# Nanobody substitutions against Kurthia glutamine amidotransferase

## Starting design

The starting design is a 116-residue nanobody that sits against a loop-rich surface of a glutamine amidotransferase from Kurthia. No binding was measured; every structure and outcome here is a computed prediction.

Target: MKPIIGVTMQPAKGTQQINNRYITSILEAGGIPLCIPNNTPIDDVLSRLDGLLVIGGDDIHPKFFNEDPLPGLGHVDVARDNSDIAVVHAAIKHTLPLLAICRGEQILNIALGGTLYQDIPRQLPQAIQHKQAADRATQIHSVNIVRETKLSTIVEAESIMTNSFHHQSVKDVASTLTISATTNDHVIEAIEHPNHPFCIGVQWHPEELNDEASKRLFTAFVNACH

Starting nanobody: QVQLVESGGGLVQPGGRLRLSCAASGFTFSFYVMQWYRQSPGTERELVAAIGGRRGRTDYGDSVKGRFTISRDNAKTTVYLEMNSLKPEDTATYYCSASDIMHQYWGRGTQVTVSS

The two are predicted to dock like this:
């Protein structure tokens, strides 16, 4: 029986939506995607799920990491932030496999006590470009994979090329998580929970790519859900 | 320190049955896929059965489907293999294995001999 994977959603003008690339990536890896609307009481549905995918989206309100908003903070949705934090907490508490993408990686970090850079250009002026103007499937920067991590075992490489569509990033990593990838400017590009069967956050968008590393990541995630 | 200790092997007649057990320690049992492999002299180890940690999904080698049943007891950190309708070709050393993304661990094995 194929695993059922709950996928979080993005609010949009009185509706909720999800980019089709998340859905096709799960389907191609052999999973069944099930959309989980914001504010779903997640504990009531966990017994029906084999894994969780937390998708990308807008900025995260700094109150969730005990900061005041800084210049460069974009759009935030506190209800969505609360909803996705609850999803992460439930996944960790019940040892449910979790893949977190882009904003989802940032939610994973702050839900467990970490912090974010609210705006890379203002806070890290020496950083490389992390919000690319190029097409979403264009791989624009390298990501260095930390050895002896779940991510390194999955992708079977020490460096990969990725896309990049973010201006926030992980700053202080939650004490229960470890860094598994960075760019050459030391921006954190992946984090993982070393004491969990599968709990991995990546800052780039593997769902928009068709390379071997992305296929391996989704396959490993879906396999962990069995 | 990880330990996987198999038991329950022995000599049995064709058509007989055996129950193998594998007691596990030194890791979080529910996080690992538990497996039984077997090997006859001069051959490579072959997968007999596997059982997932979270949902307990089972898979079986084609030669044992319908005759063997894998199960696990997470409270006792033990995996079992119920072997029914045993055939001489099931004669092998049976190994318990535990795996996750990073690691695979092996027991020392237990001998099963099916002979009249």
């Amino acid at each position: 029986m194929k695993p059922i994977i709950g996928v979080t959603m993005q609010p949009a003008k009185g509706t909720q939506q999800i980019n089709n690339r998340y859905i096709t990536s799960i389907l191609e890896a052999g999973g069944i995607p099930l959309c989980i609307p914001n504010n779903t009481p997640i504990d009531d549905v966990l017994s029906r799920l084999d894994g969780l995918l937390v998708i990308g989206g807008d900025d995260i309100h700094p109150k969730f990491f005990n900061e005041d908003p800084l210049p460069g903070l974009g759009h935030v949705d506190v209800a969505r932030d609360n909803s996705d934090i609850a999803v992460v907490h439930a996944a960790i508490k019940h040892t449910l496999p979790l893949l977190a993408i882009c904003r989802g990686e940032q939610i994973l970090n702050i839900a467990l006590g970490g912090t974010l850079y609210q705006d890379i250009p203002r806070q890290l002026p020496q950083a490389i470009q992390h919000k690319q103007a190029a097409d979403r499937a264009t791989q624009i920067h390298s990501v260095n994979i930390v050895r002896e991590t779940k991510l390194s075992t999955i992708v079977e490489a020490e460096s990969i090329m990725t896309n990049s569509f973010h201006h926030q990033s992980v700053k202080d990593v939650a004490s229960t998580l470890t860094i598994s990838a960075t760019t050459n400017d030391h921006v954190i590009e992946a984090i993982e929970h070393p004491n969990h069967p599968f709990c991995i956050g990546v800052q780039w968008h593997p769902e928009e790519l068709n390379d071997e590393a992305s296929k391996r990541l989704f396959t490993a995630f879906v396999n962990a859900c069995h | 320190q990880v330990q996987l200790v198999e038991s329950g092997g022995g000599l049995v007649q064709p058509g007989g049955r055996l129950r193998l057990s594998c007691a596990a320690s030194g890791f979080t049992f529910s996080f690992y896929v538990m497996q039984w492999y077997r090997q006859s002299p001069g051959t490579e180890r072959e997968l007999v059965a596997a059982i997932g940690g979270r949902r307990g999904r089972t898979d079986y080698g084609d030669s044992v489907k319908g005759r063997f049943t894998i199960s696990r007891d997470n409270a006792k950190t033990t995996v079992y293999l119920e072997m029914n309708s045993l055939k001489p070709e099931d004669t092998a050393t049976y190994y318990c294995s535990a795996s996750d993304i990073m690691h695979q661990y092996w027991g020392r094995g237990t001998q099963v001999t099916v002979s009249s």

Numbering is sequential along each chain, with no antibody scheme applied. In CDR1, Phe31 rests on target Thr95 and Pro197. In CDR2, Arg54 lies against target Pro97, Arg55 forms a salt bridge with target Asp50, and both Arg55 and Arg57 meet His226, the last residue of the target chain shown. In CDR3, Ile101 nestles among target Lys150, Thr153, Ile154 and Phe198, while Met102 covers target residues 148–150.

Each trial makes substitutions in the parent, the best design so far, and is compared with it.

## Trial 1: Arg57Gln and Ile101Met

With Arg57Gln and Ile101Met in place, predicted engagement is far worse than the parent's. Arg57 hydrogen-bonds to target His226 and Ile101 occupies a partly hydrophobic patch, but the variant has no reliable pose. Either substitution could be responsible.

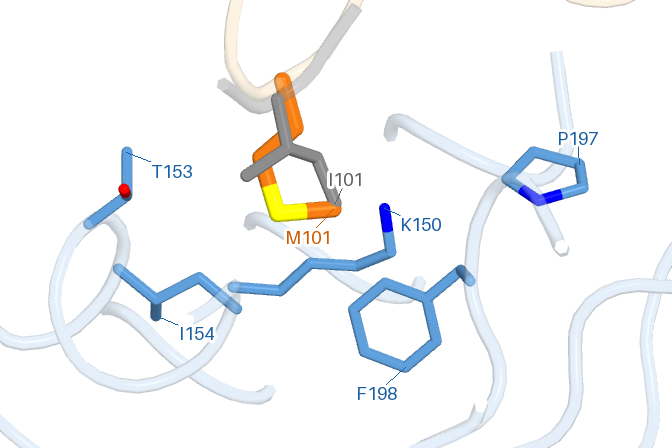
Ile101Met near target Lys150, Ile154 and Phe198, with the old side chain gray, the new one orange and target residues blue. Here and below, any dashes link polar atoms that lie close in one sampled model; some don't hold up in repeat predictions, and the text doesn't count them.

## Trial 2: Ile101Phe

The computed outcome of Ile101Phe is a large loss, with no dependable placement on the target. Phenylalanine is hydrophobic too, so its larger, flat ring may simply not fit where isoleucine meets target Ile154 and Phe198.

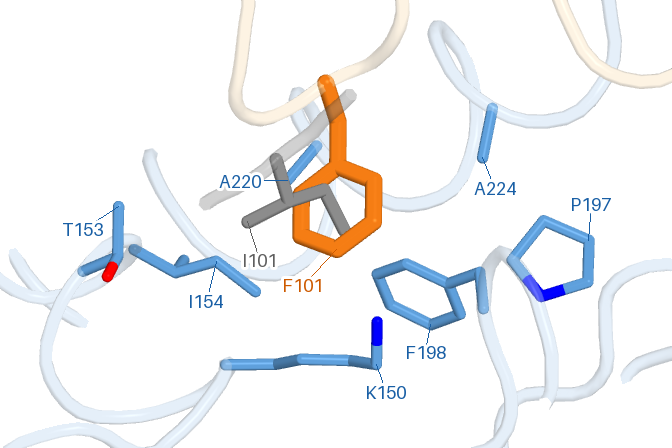
Ile101Phe near target Thr153, Ile154 and Phe198.

## Trial 3: Phe31Asn and Val33Thr

Phe31Asn with Val33Thr is expected to leave binding about as it is. Asn31 keeps target Pro197 but loses Thr95, and position 33 makes no lasting contact either way. Binder Arg57 gains a salt bridge with target Asp50, which may offset the lost packing. The parent stays.

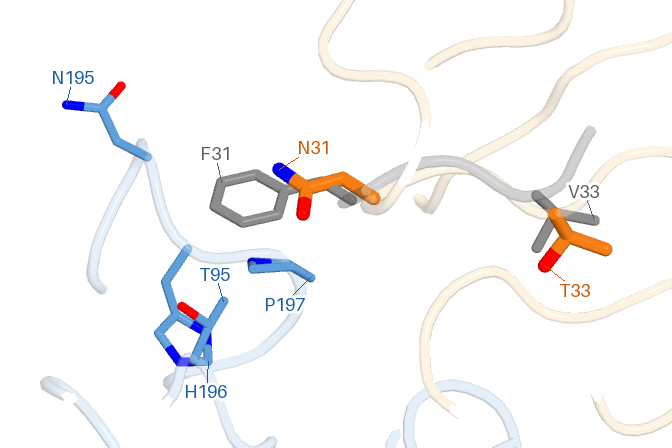
Phe31Asn and Val33Thr, with target Thr95 and Pro197.

## Trial 4: Arg55Tyr and Arg57Ser

Note that Arg55Tyr with Arg57Ser is expected to weaken the complex greatly. No credible pose emerges. Tyrosine cannot replace Arg55's salt bridge to target Asp50, a plausible cause, though the change beside target His226 at position 57 may contribute.

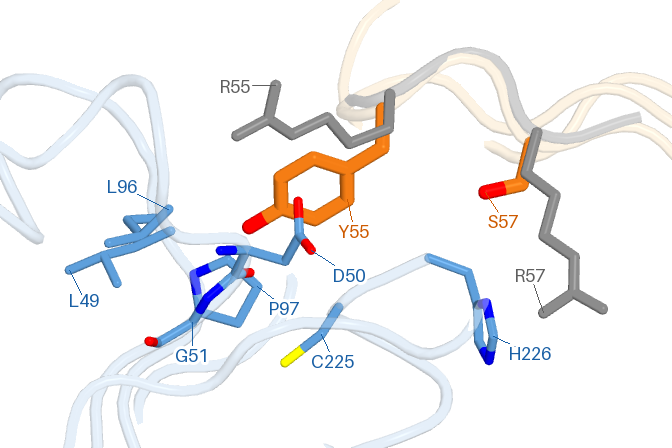
Arg55Tyr and Arg57Ser laid onto the parent's pose, near target Asp50 and His226.

## Trial 5: Arg57Thr

With Arg57Thr, the target is predicted to be engaged better than by the parent. Threonine keeps both the hydrogen bond and the packing with target His226, and binder Arg54 now reaches target Cys225. A compact side chain may let CDR2 settle more closely. This variant becomes the parent.

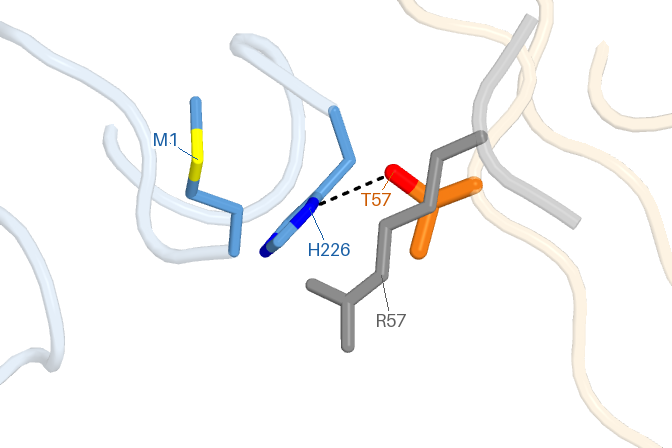
Arg57Thr with target Met1 and His226.

## Trial 6: Phe31Ser and Arg54Phe

The modelled outcome of Phe31Ser with Arg54Phe is a large loss, and the pose becomes uncertain. In the parent, Arg54 hydrogen-bonds to the backbone of target Leu49 and Asp50, which a phenyl ring cannot do. Serine also removes the ring lying on target Thr95 and Pro197, so the cause is not isolated.

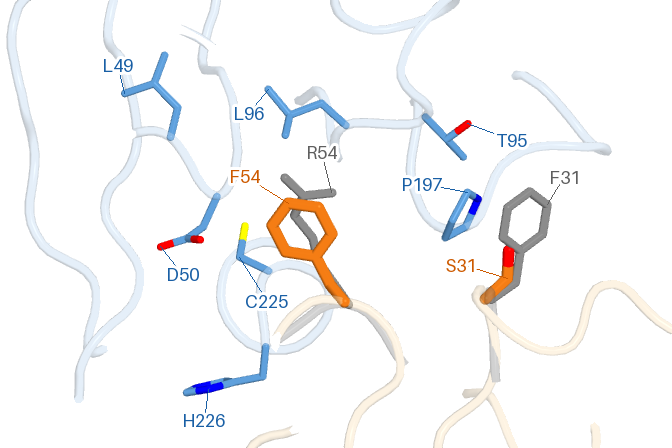
Phe31Ser and Arg54Phe laid onto the parent's pose, near target Asp50, Thr95 and Pro197.

## Trial 7: Ile101Glu

Ile101Glu is expected to weaken binding sharply, leaving no trustworthy pose. Although target Lys150 is nearby, placing a carboxylate against Ile154 and Phe198 probably costs more than any charge pairing returns.

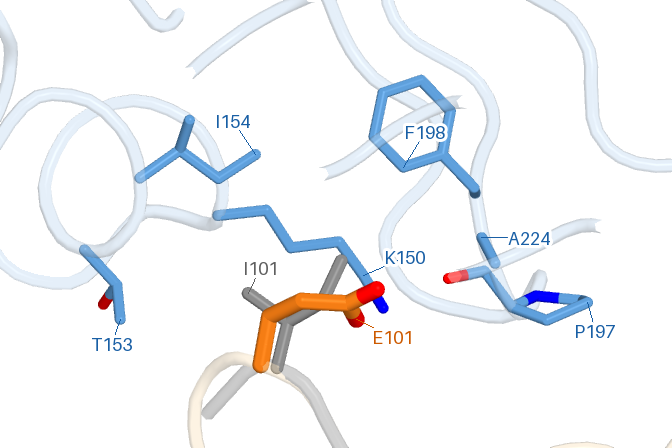
Ile101Glu near target Lys150, Ile154 and Phe198.

## Trial 8: Arg55Lys and Asp100Ser

Arg55Lys with Asp100Ser is expected to strengthen the complex. Lysine preserves the salt bridge with target Asp50 and the backbone-to-backbone hydrogen bond with His226. It trades a hydrogen bond to the target's Met1 backbone for one to Lys2, and leaves Cys225. Position 100 has no steady contact before or after. The contacts do not show which substitution helps, and both are carried forward.

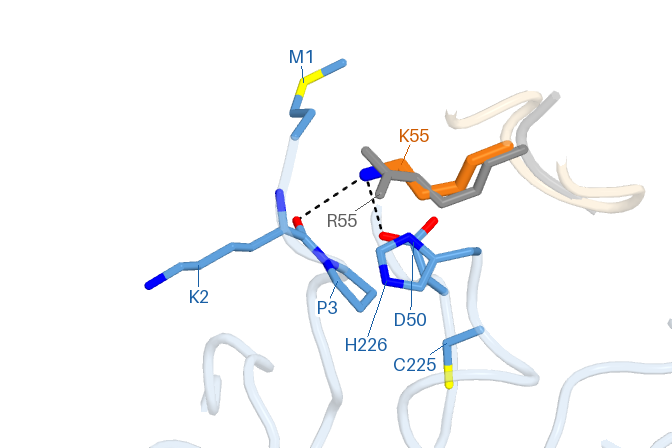
Arg55Lys with target Met1, Lys2, Asp50 and His226.

## Trial 9: Arg54Lys

With Arg54Lys, predicted engagement is worse than the parent's. Arginine hydrogen-bonds to the target's Asp50 backbone and lies against Leu96, Pro97, Cys225 and His226. Lysine keeps only Leu96 and bonds to the His94 backbone instead. Charge alone seems insufficient here; the broad guanidinium group probably matters.

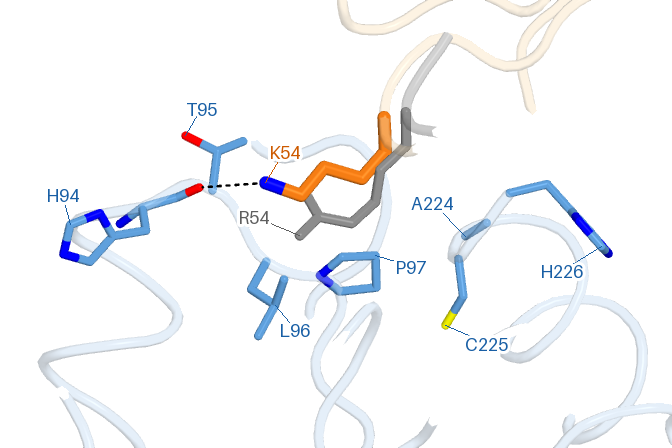
Arg54Lys with target His94, Leu96, Pro97 and Cys225.

## Trial 10: Gly56Leu and Ile101Phe

The predicted result of Gly56Leu with Ile101Phe is a large loss, without a settled pose. Gly56 only grazes target His226. Ile101Phe was already very damaging alone, so this says little about leucine at 56.

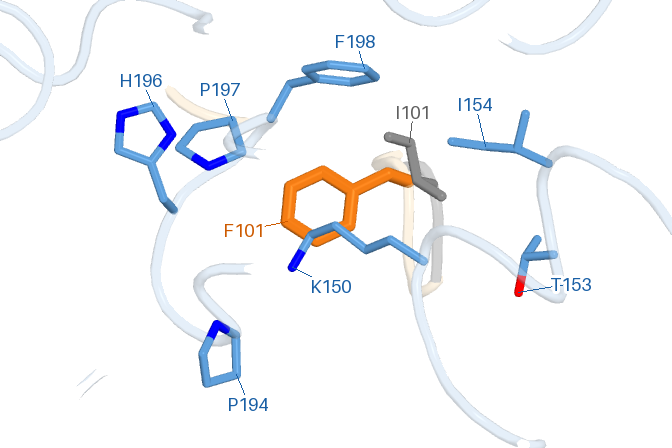
Ile101Phe laid onto the parent's pose, near target Ile154 and Phe198.

## Trial 11: Phe31Leu

Phe31Leu is expected to weaken binding greatly. Leucine retains target Pro197 but loses Thr95. In CDR2, Arg54 leaves target Cys225, and both Arg54 and Lys55 lose their backbone hydrogen bonds with His226. Asn31 also lost Thr95 and was tolerated in an earlier background, so the disturbance of CDR2 is the likelier explanation.

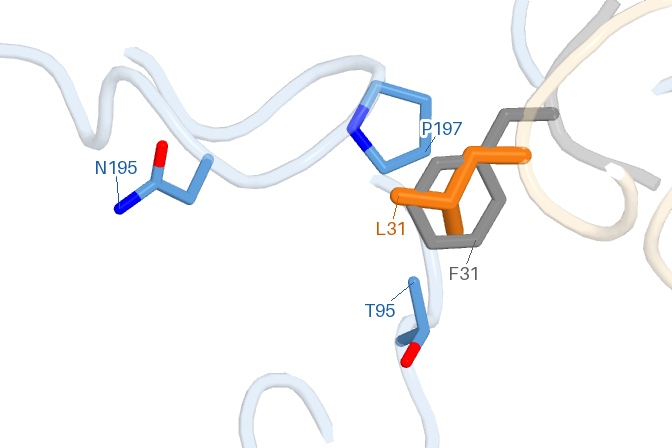
Phe31Leu with target Thr95 and Pro197.

## Trial 12: Gly52Tyr

Note that Gly52Tyr is expected to strengthen the complex. Glycine scarcely reaches target His226, whereas tyrosine packs against it, plausibly filling an empty space with a ring well suited to histidine. Binder Arg54 gives up target Leu96, but the variant becomes the parent.

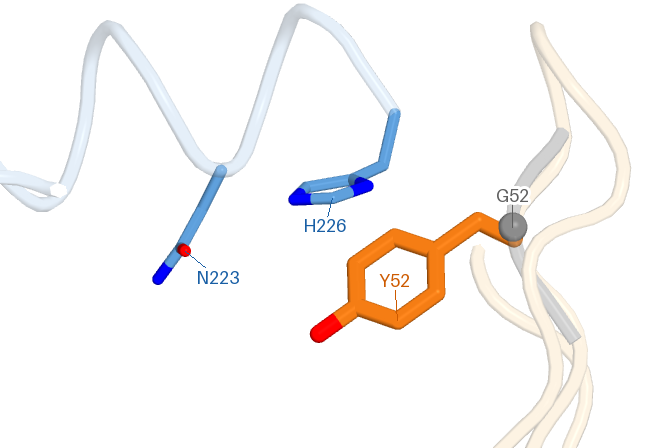
Gly52Tyr with target Asn223 and His226.

## Trial 13: Tyr52Gln and Gly56Asp

With Tyr52Gln and Gly56Asp, modelled engagement is far worse than the parent's, and no pose is convincing. The ring against target His226 is gone, and aspartate adds charge while restricting the loop's backbone. Their effects cannot be separated.

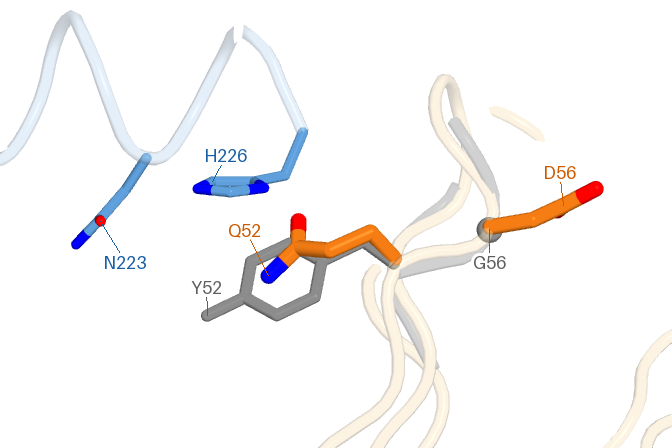
Tyr52Gln and Gly56Asp laid onto the parent's pose, near target Asn223 and His226.

## Trial 14: Phe31Leu and Ile101Leu

The computed outcome of Phe31Leu with Ile101Leu is a large loss. The parent's packing on target Pro197 and Phe198 gives way to an unresolved pose. Phe31Leu alone was very costly, so leucine at 101 cannot be judged.

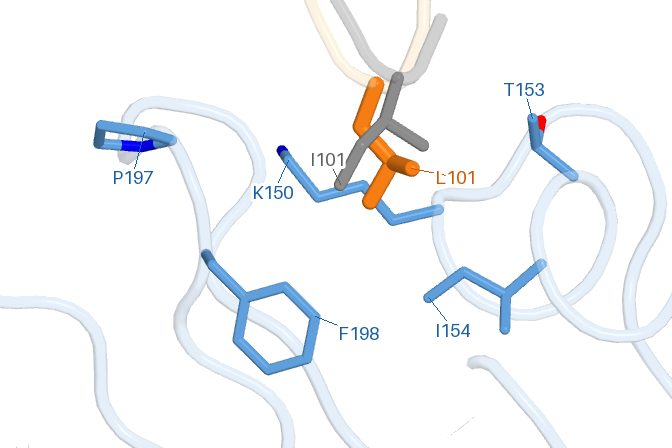
Ile101Leu near target Thr153, Ile154 and Phe198.

## Trial 15: Tyr52Asn

Tyr52Asn is expected to weaken binding markedly. Asparagine still touches target His226, but binder Thr57 loses both its hydrogen bond and its packing there. Thr57 held those contacts with glycine at 52, so asparagine may actively disturb the arrangement.

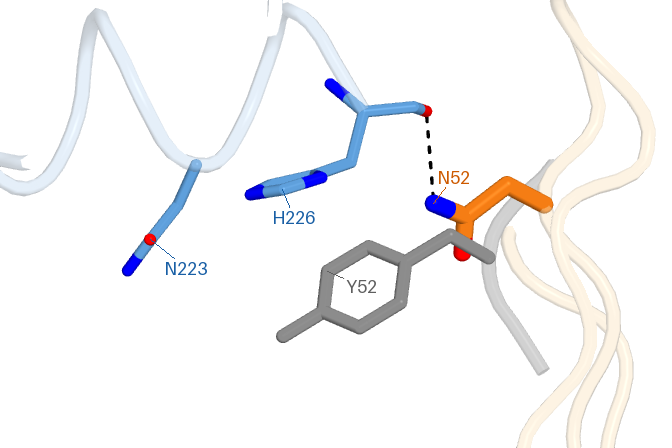
Tyr52Asn with target Asn223 and His226.

## Trial 16: Thr57Arg

Thr57Arg is expected to weaken the complex. Both residues hydrogen-bond to and lie against target His226, so the contacts do not explain the difference. The result does agree with trial 5, and threonine stays.

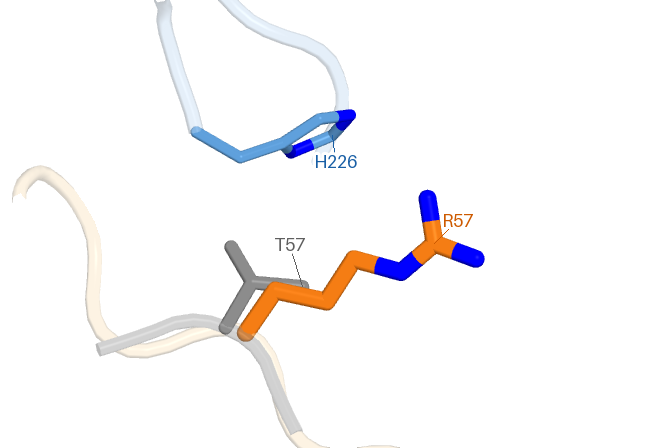
Thr57Arg with target His226.

## Final design

The best design is the trial 12 variant, carrying Gly52Tyr, Arg55Lys, Arg57Thr and Asp100Ser. It is predicted to engage the target far better than the starting design, with moderate confidence in the interface.

Final nanobody: QVQLVESGGGLVQPGGRLRLSCAASGFTFSFYVMQWYRQSPGTERELVAAIYGRKGTTDYGDSVKGRFTISRDNAKTTVYLEMNSLKPEDTATYYCSASSIMHQYWGRGTQVTVSS

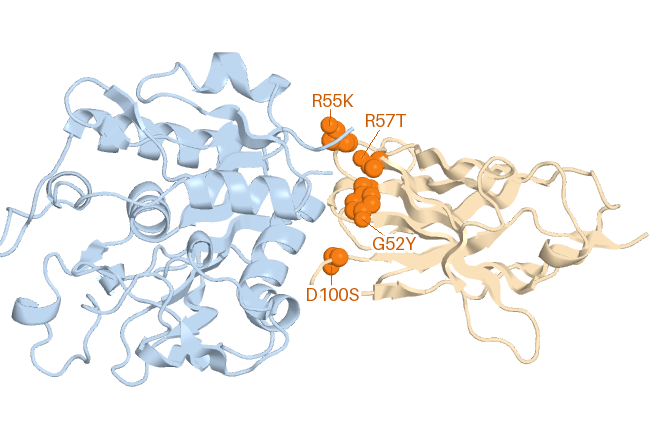
The final complex, with the target pale blue, the binder pale orange and side chains that differ from the start as orange spheres.

## What this target wants

The predictions favor a CDR2 gathered around target His226 and Asp50: tyrosine at binder position 52 for packing, arginine at 54 to bond to the target's backbone, a positive side chain at 55 for the salt bridge, and compact, hydrogen-bonding threonine at 57. Lys55 was tested only together with Ser100.

In CDR3, they favor the branched, hydrophobic Ile101 against target Ile154 and Phe198; its neighbor Met102 makes contact but was never varied. Phe31 is retained on target Thr95 and Pro197, though asparagine was tolerated alongside Val33Thr.

The substitutions they argue against are phenylalanine or glutamate at 101, leucine at 31, asparagine at 52, lysine at 54 and arginine at 57.